Student: The target is phosphoribosylpyrophosphate synthetase from Pontibacter: MPQYTTFSEAIRDMRERGFTRTFTIQQQELFCPDTGSSLPPERLTLVEHHRVQAPDTLEGEREVYGFRTDDNVLGLMTSTYAAYDPAGFAAVFERCRKGRS

The starting nanobody, numbered sequentially along its chain, is: QVQLQESGGGLVQAGGSLRLSCAASGHTSYLAITGWFRQAPGKEREFVGAINLSGGRTSYADSVKDRFTISRDNAKNTVYLEMNNLKPEDTAVYYCAAKFFAHGSVSAQEGYAYWGQGTQVTVSS

In silico complex, binder last:
């Protein structure tokens, strides 16, 4: 798994590596606004996690999560979204598989 | 998928010291913050302090500043709460908790996804 220092670096490189979908949390599932579809966590693998510098935030850090679907679609989610709904993120985390792409 | 276990509680006289441990197991590499909270009988659970696991930055409630120290040993997946100059007012069940995200309020209980069972600390006068 590549290591990144900054948020911009992580997002740019991950998108170049195929993480082109954006995922959010909706009703304790991943939601893809690009397709309007919800994805049950049991069909997802959390394959990457990066904690990176983000000087435009109060804490100076952000997390970036990379998910893969059972049909090999790659997408990312940032901690800004997930931190707004920590219970929803925890529910997804408990139900999804953990691994590497 | 993360479990937290506190240890080190007990009975101590006022002015004494005690060190609590919070051992984490499971998918611990995803955690950003470990926090300590306490609840005295008949009172609401209150924030004690927290540590950022990657950078080691700490913060503390005013009531425990300069008496309590939080540290970490990432190799052991363990966080410590070192309590010095204990007072009867410190008597409580102490809980460790973990959150996924570095940003957000570290004192807000709602941000913490995992909680230990608690360990009793009793400070006698």

Tutor: All structures and binding outcomes here are computer predictions, not measurements.

Student: What happens with F100A and G111P in the nanobody's CDR3?

Tutor: The variant ranks far lower than its parent, the starting design. Binder F100 rests against helical target residues F89, A90 and F93, while G111 only grazes target P86. Alanine removes the ring and proline restricts the backbone, but the variant has no reliable pose, and either substitution could be responsible.

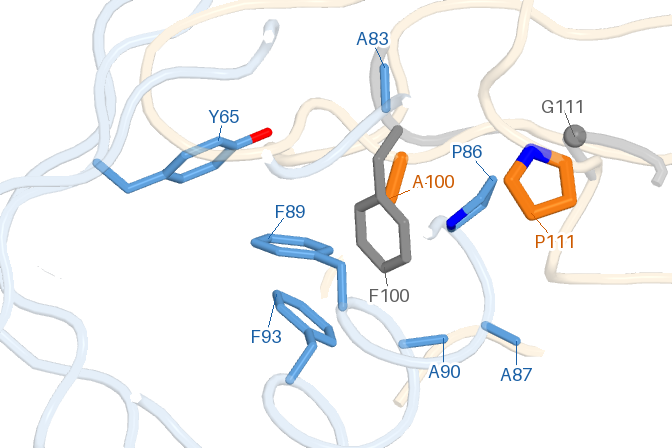
F100A and G111P laid onto the parent's pose near target P86, F89 and F93, with old side chains gray, new ones orange and target residues blue. Dashes in these pictures mark polar contacts in a single prediction; the text goes by what most predictions agree on, which may be fewer bonds.

Student: And F100V with R57N in CDR2?

Tutor: This is predicted to bind much worse, with no dependable placement. Binder R57 hardly reaches target E59, so I suspect valine is too short for the hydrophobic patch, though the pair doesn't prove it.

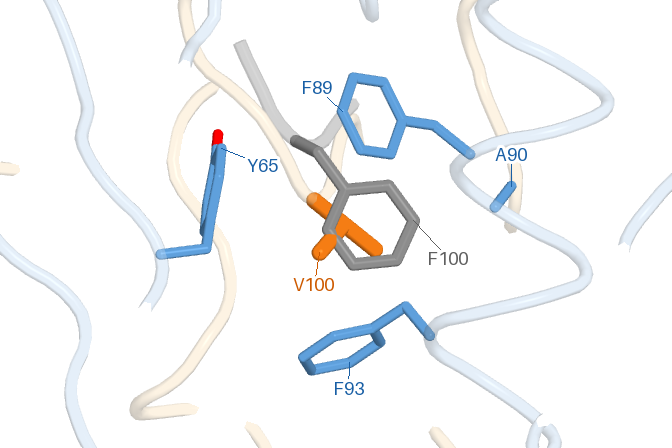
F100V beside target F89, A90 and F93.

Student: What about larger side chains in CDR3, F100W and A113I?

Tutor: The modelled interface deteriorates sharply, leaving the pose uncertain. Binder F100 and A113 both neighbor target A90, the latter only just touching it. Enlarging either, or both, may crowd that helix.

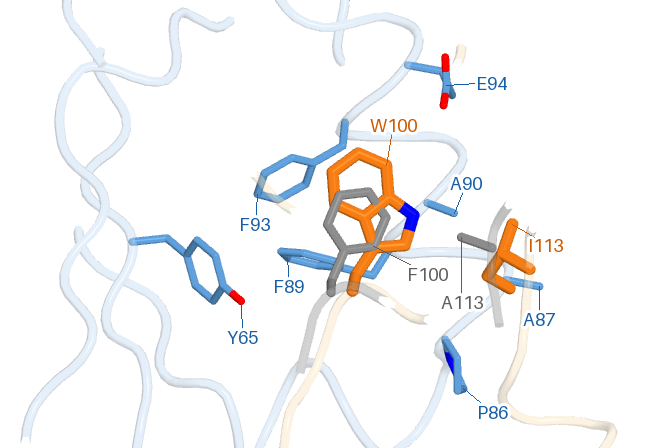
F100W and A113I near target P86, F89, A90 and F93.

Student: How does F100L do alone?

Tutor: It ranks about level with the parent, which stays. Leucine keeps the contacts with target F89, A90 and F93, while binder F101 trades target Y65 for E63. A sizable hydrophobic side chain apparently suffices at 100, even without a ring.

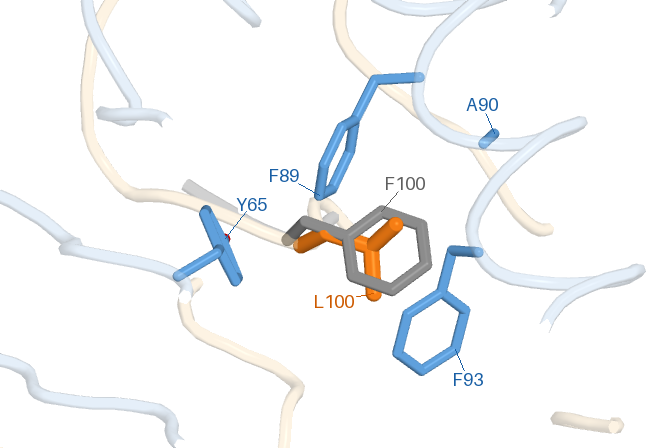
F100L among target Y65, F89, A90 and F93.

Student: And the same substitution next door, F101L?

Tutor: That is predicted to bind far worse. Binder F101 nestles between target strand residue Y65 and helical S79, A82, A83, P86 and F89. With leucine no convincing pose emerges, suggesting that this pocket needs the broad, flat ring.

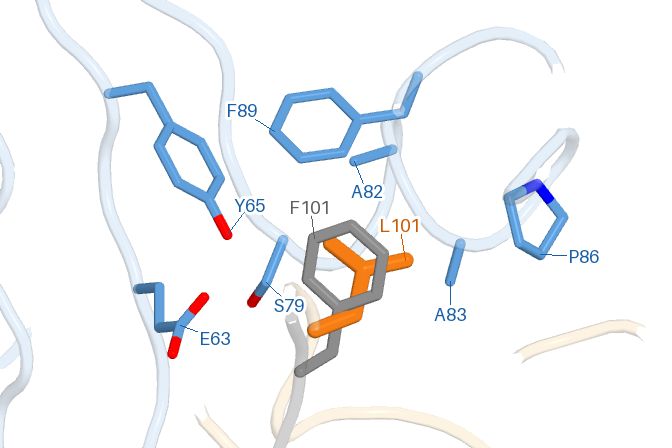
F101L near target Y65, S79, A82, P86 and F89.

Student: What of F101V with G104D, also in CDR3?

Tutor: The pair ranks much lower and finds no settled position. Valine offers the pocket even less than leucine. Binder G104 brushes target E59, so aspartate might add charge repulsion, but its share is unknown.

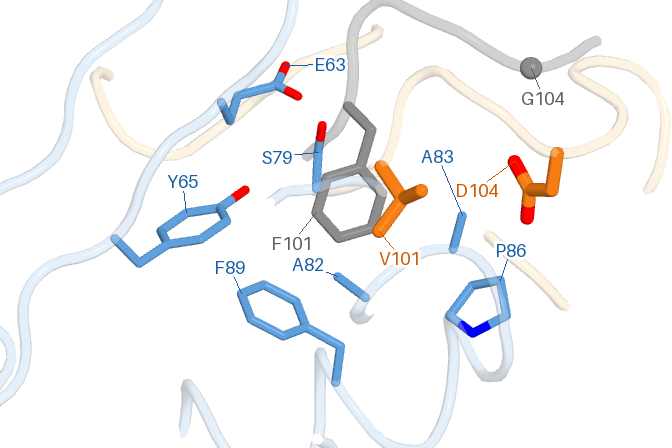
F101V and G104D, with target E63, Y65, A83 and F89.

Student: What does A102P do in that loop?

Tutor: The modelled interface deteriorates. Binder A102 touches target E61 and makes a backbone hydrogen bond to E63. Proline lies against both strand residues but loses the bond, probably because it has no backbone NH to donate.

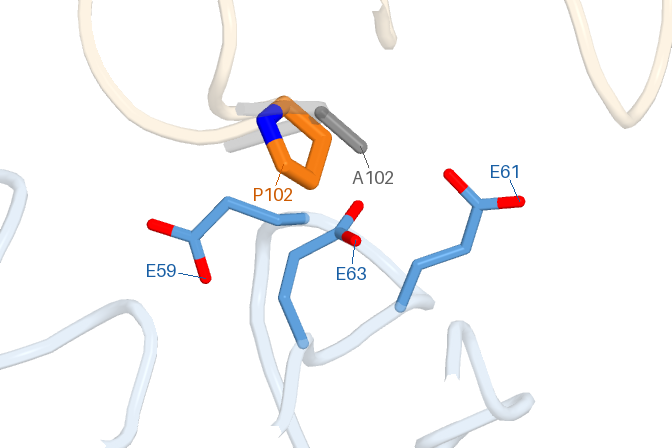
A102P beside target E61 and E63.

Student: And A102P together with Y114K, at the end of CDR3?

Tutor: Predicted binding is far worse than the parent's, and no pose is trustworthy. Binder Y114 both rests on target E94 and hydrogen-bonds to it. Since proline alone costs less, replacing tyrosine seems to add harm, even though lysine's charge complements glutamate.

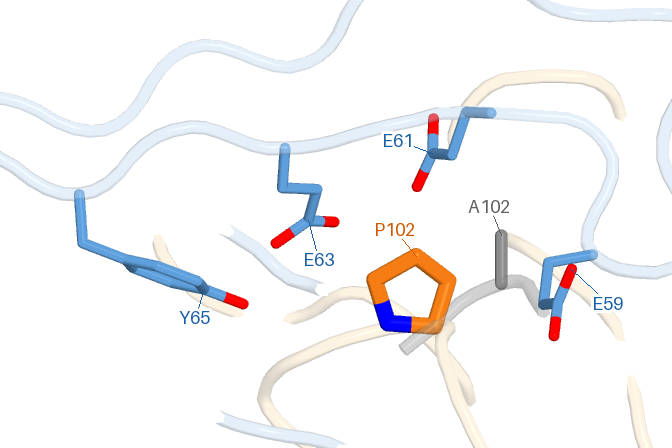
A102P near target E59, E61, E63 and Y65.

Student: How about F100G?

Tutor: It ranks far lower, without a credible pose. This single substitution removes the side chain covering target F89, A90 and F93, supporting the idea that the patch needs filling. Glycine may also loosen the loop.

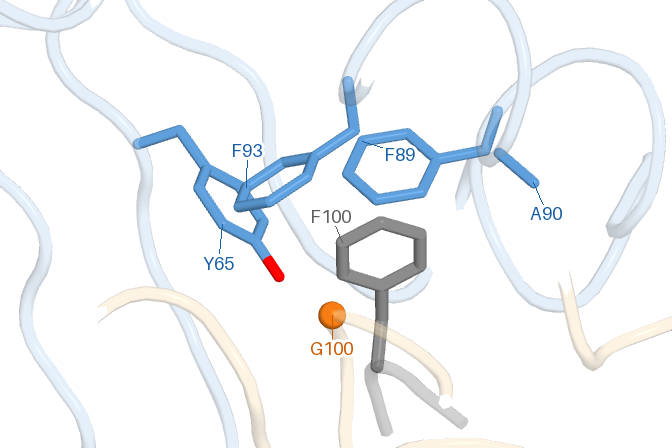
F100G opposite target F89, A90 and F93.

Student: What happens with F101M?

Tutor: The modelled interface deteriorates severely, and the nanobody's placement becomes unclear. Methionine is hydrophobic and flexible, yet like leucine it apparently cannot replace the ring between target Y65 and P86.

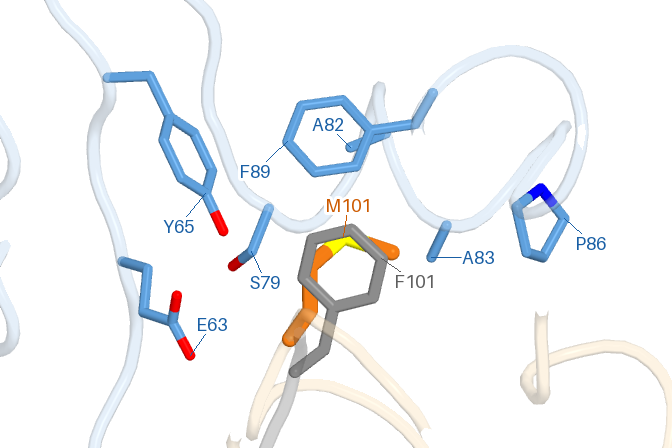
F101M among target Y65, S79, A83, P86 and F89.

Student: And A113V alone?

Tutor: It is predicted to bind better and becomes the parent. Where alanine skims target A90, valine sits against both P86 and A90. That added nonpolar contact plausibly outweighs binder A102 losing touch with target E61.

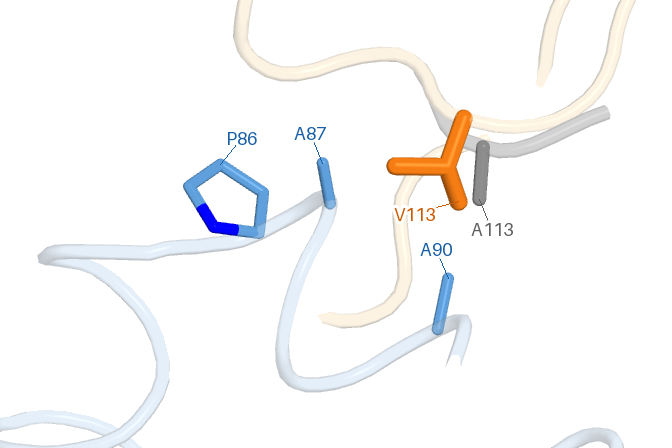
A113V beside target P86, A87 and A90.

Student: What does F100L do on this parent?

Tutor: Its rank is essentially unchanged, so it isn't adopted. Leucine again covers target F89, A90 and F93, and binder F101 again swaps target Y65 for E63. Binder G104 gains a backbone hydrogen bond to target E59, with no evident net benefit.

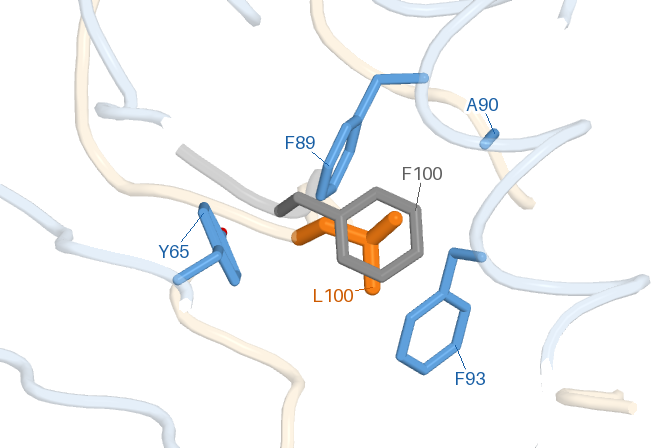
F100L against target F89, A90 and F93.

Student: What about reversing a CDR3 charge with E110R?

Tutor: The modelled interface improves, and R110 is carried forward with V113. The glutamate makes only glancing contact with target P86. Arginine lies against that proline and hydrogen-bonds to the backbone of target Y84. Its length and donor groups likely suit the carbonyl there, which glutamate cannot donate to.

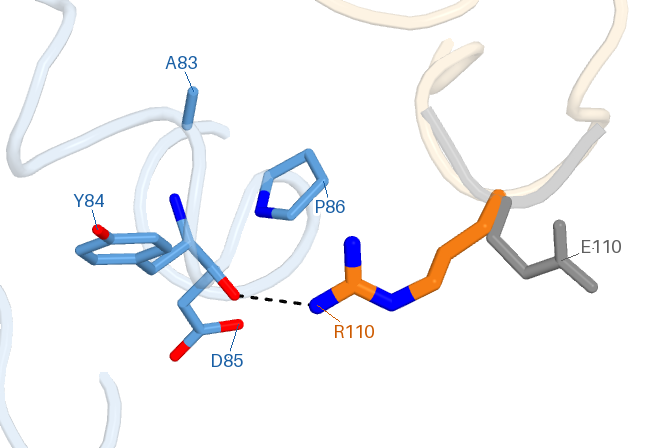
E110R near target A83, Y84, D85 and P86.

Student: How do F101M and Y114R fare together?

Tutor: They rank far below the new parent, with no reliable pose. The variant gives up both the pocket-filling ring and the tyrosine on target E94. F101M alone is already very costly on the starting design, so this says little about arginine at 114.

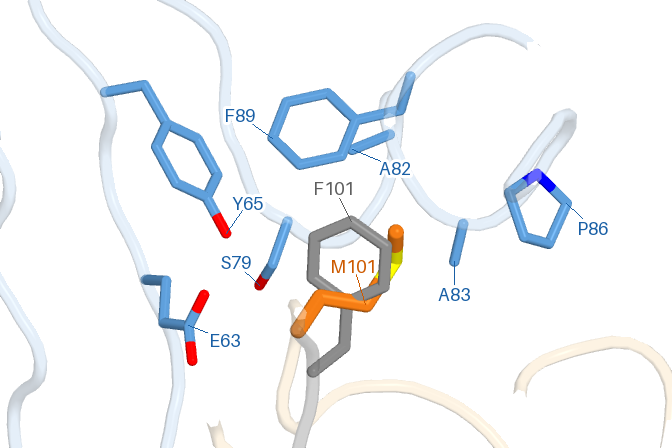
F101M near target E63, Y65, A82 and F89.

Student: And Y30T in CDR1, combined with F100L?

Tutor: This variant is predicted to bind much worse. Binder Y30 spans target L46, H49, F93 and K98, with a backbone hydrogen bond to R51. Threonine keeps only F93 and that bond. Binder L31 loses its own bond to R51, and H27 shifts from target K98 to E94. L100 behaves as in the earlier, neutral variants, so Y30T is the likelier cause.

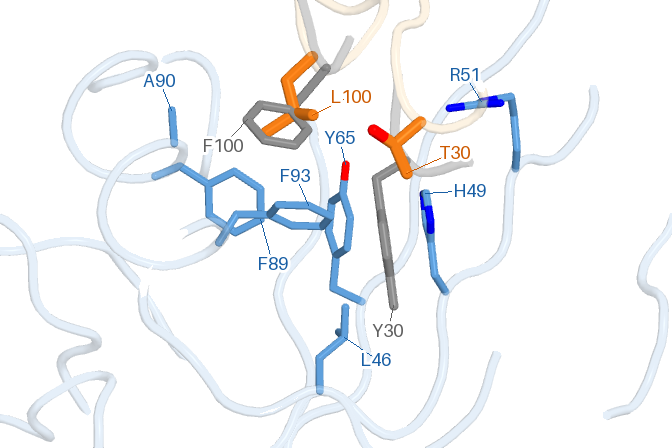
Y30T and F100L near target L46, H49, R51, F89 and F93.

Student: What about Y30Q by itself?

Tutor: It ranks far lower. Glutamine retains target H49, F93 and the R51 bond but misses L46 and K98. In CDR2, binder N52 and S54 also lose their hydrogen bonds to target E61. Tyrosine's broad ring seems to seat the nanobody in a way neither smaller polar residue can.

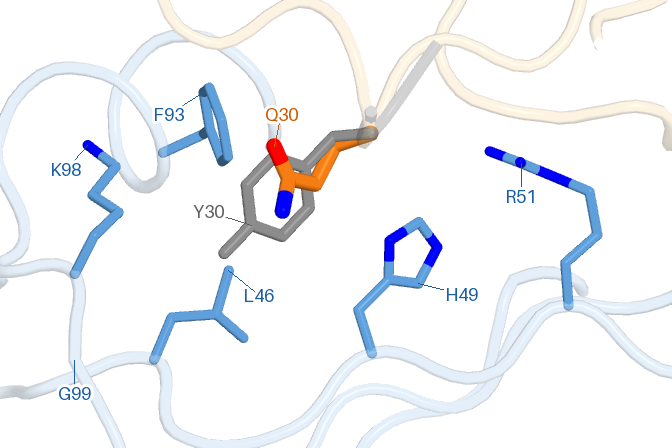
Y30Q among target L46, H49, R51, F93 and K98.

Student: How does R57K do in CDR2?

Tutor: Predicted binding is about the same, and the parent stays. Arginine barely reaches target loop residue E59, and lysine makes no lasting contact, so there seems little to lose.

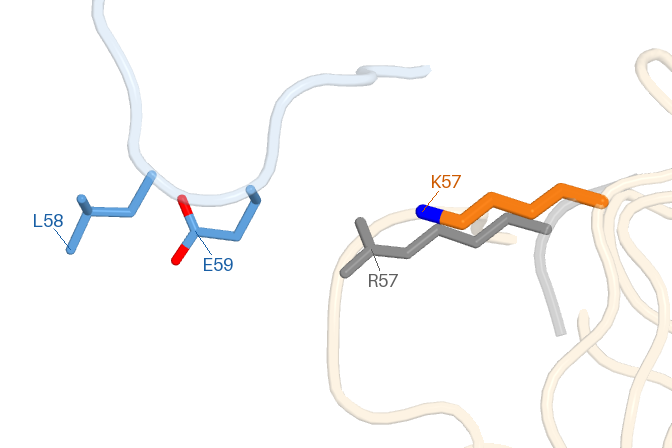
R57K near target L58 and E59.

Student: And I33R in CDR1 with G104L in CDR3?

Tutor: The modelled interface improves, and both are kept. Neither binder position has a persistent target contact in the parent. Now R33 forms a salt bridge with target E59, and L104 rests on target A83. Binder R57 also pairs with E59, and R110 adds a hydrogen bond to the backbone of A83. Charge pairing and nonpolar packing could both help, but neither substitution is tested alone.

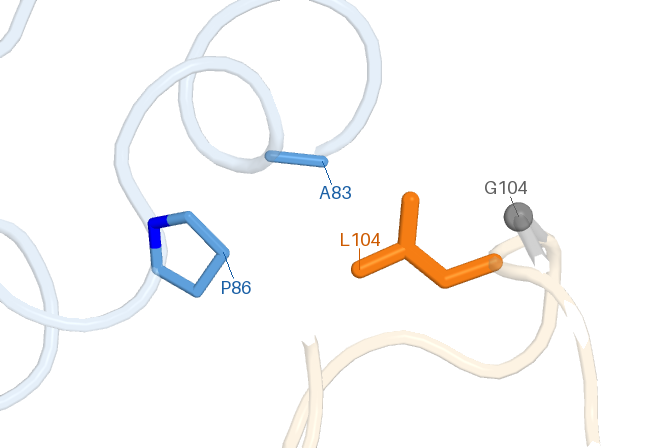
G104L beside target A83 and P86.

Student: Which design is best overall?

Tutor: The one carrying I33R, G104L, E110R and A113V, which ranks far higher than the start and has a confidently modelled interface: QVQLQESGGGLVQAGGSLRLSCAASGHTSYLARTGWFRQAPGKEREFVGAINLSGGRTSYADSVKDRFTISRDNAKNTVYLEMNNLKPEDTAVYYCAAKFFAHLSVSAQRGYVYWGQGTQVTVSS

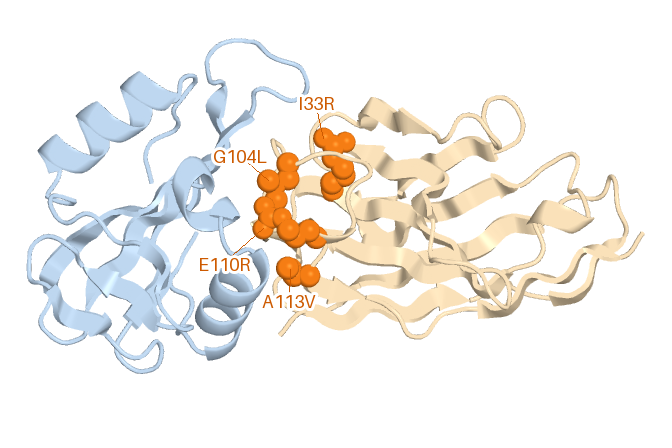
The final complex, with target pale blue, binder pale orange and side chains that differ from the start as orange spheres.

Student: So what does this target want from a binder?

Tutor: The predictions favor a hydrophobic core: phenylalanine at binder 101 in the pocket by target Y65 and P86, phenylalanine or leucine at 100 over F89, A90 and F93, and tyrosine at 30 reaching L46 and K98. They also favor keeping the backbone hydrogen bond at 102 and, less certainly, tyrosine at 114 against target E94.

Around that core, predicted gains come from valine at 113 on target P86 and A90, arginine at 110 reaching the target backbone, and the combination of arginine at 33 facing E59 with leucine at 104 on A83. The predictions argue against stripping the side chain from 100, replacing the ring at 101, smaller polar residues at 30, and proline at 102.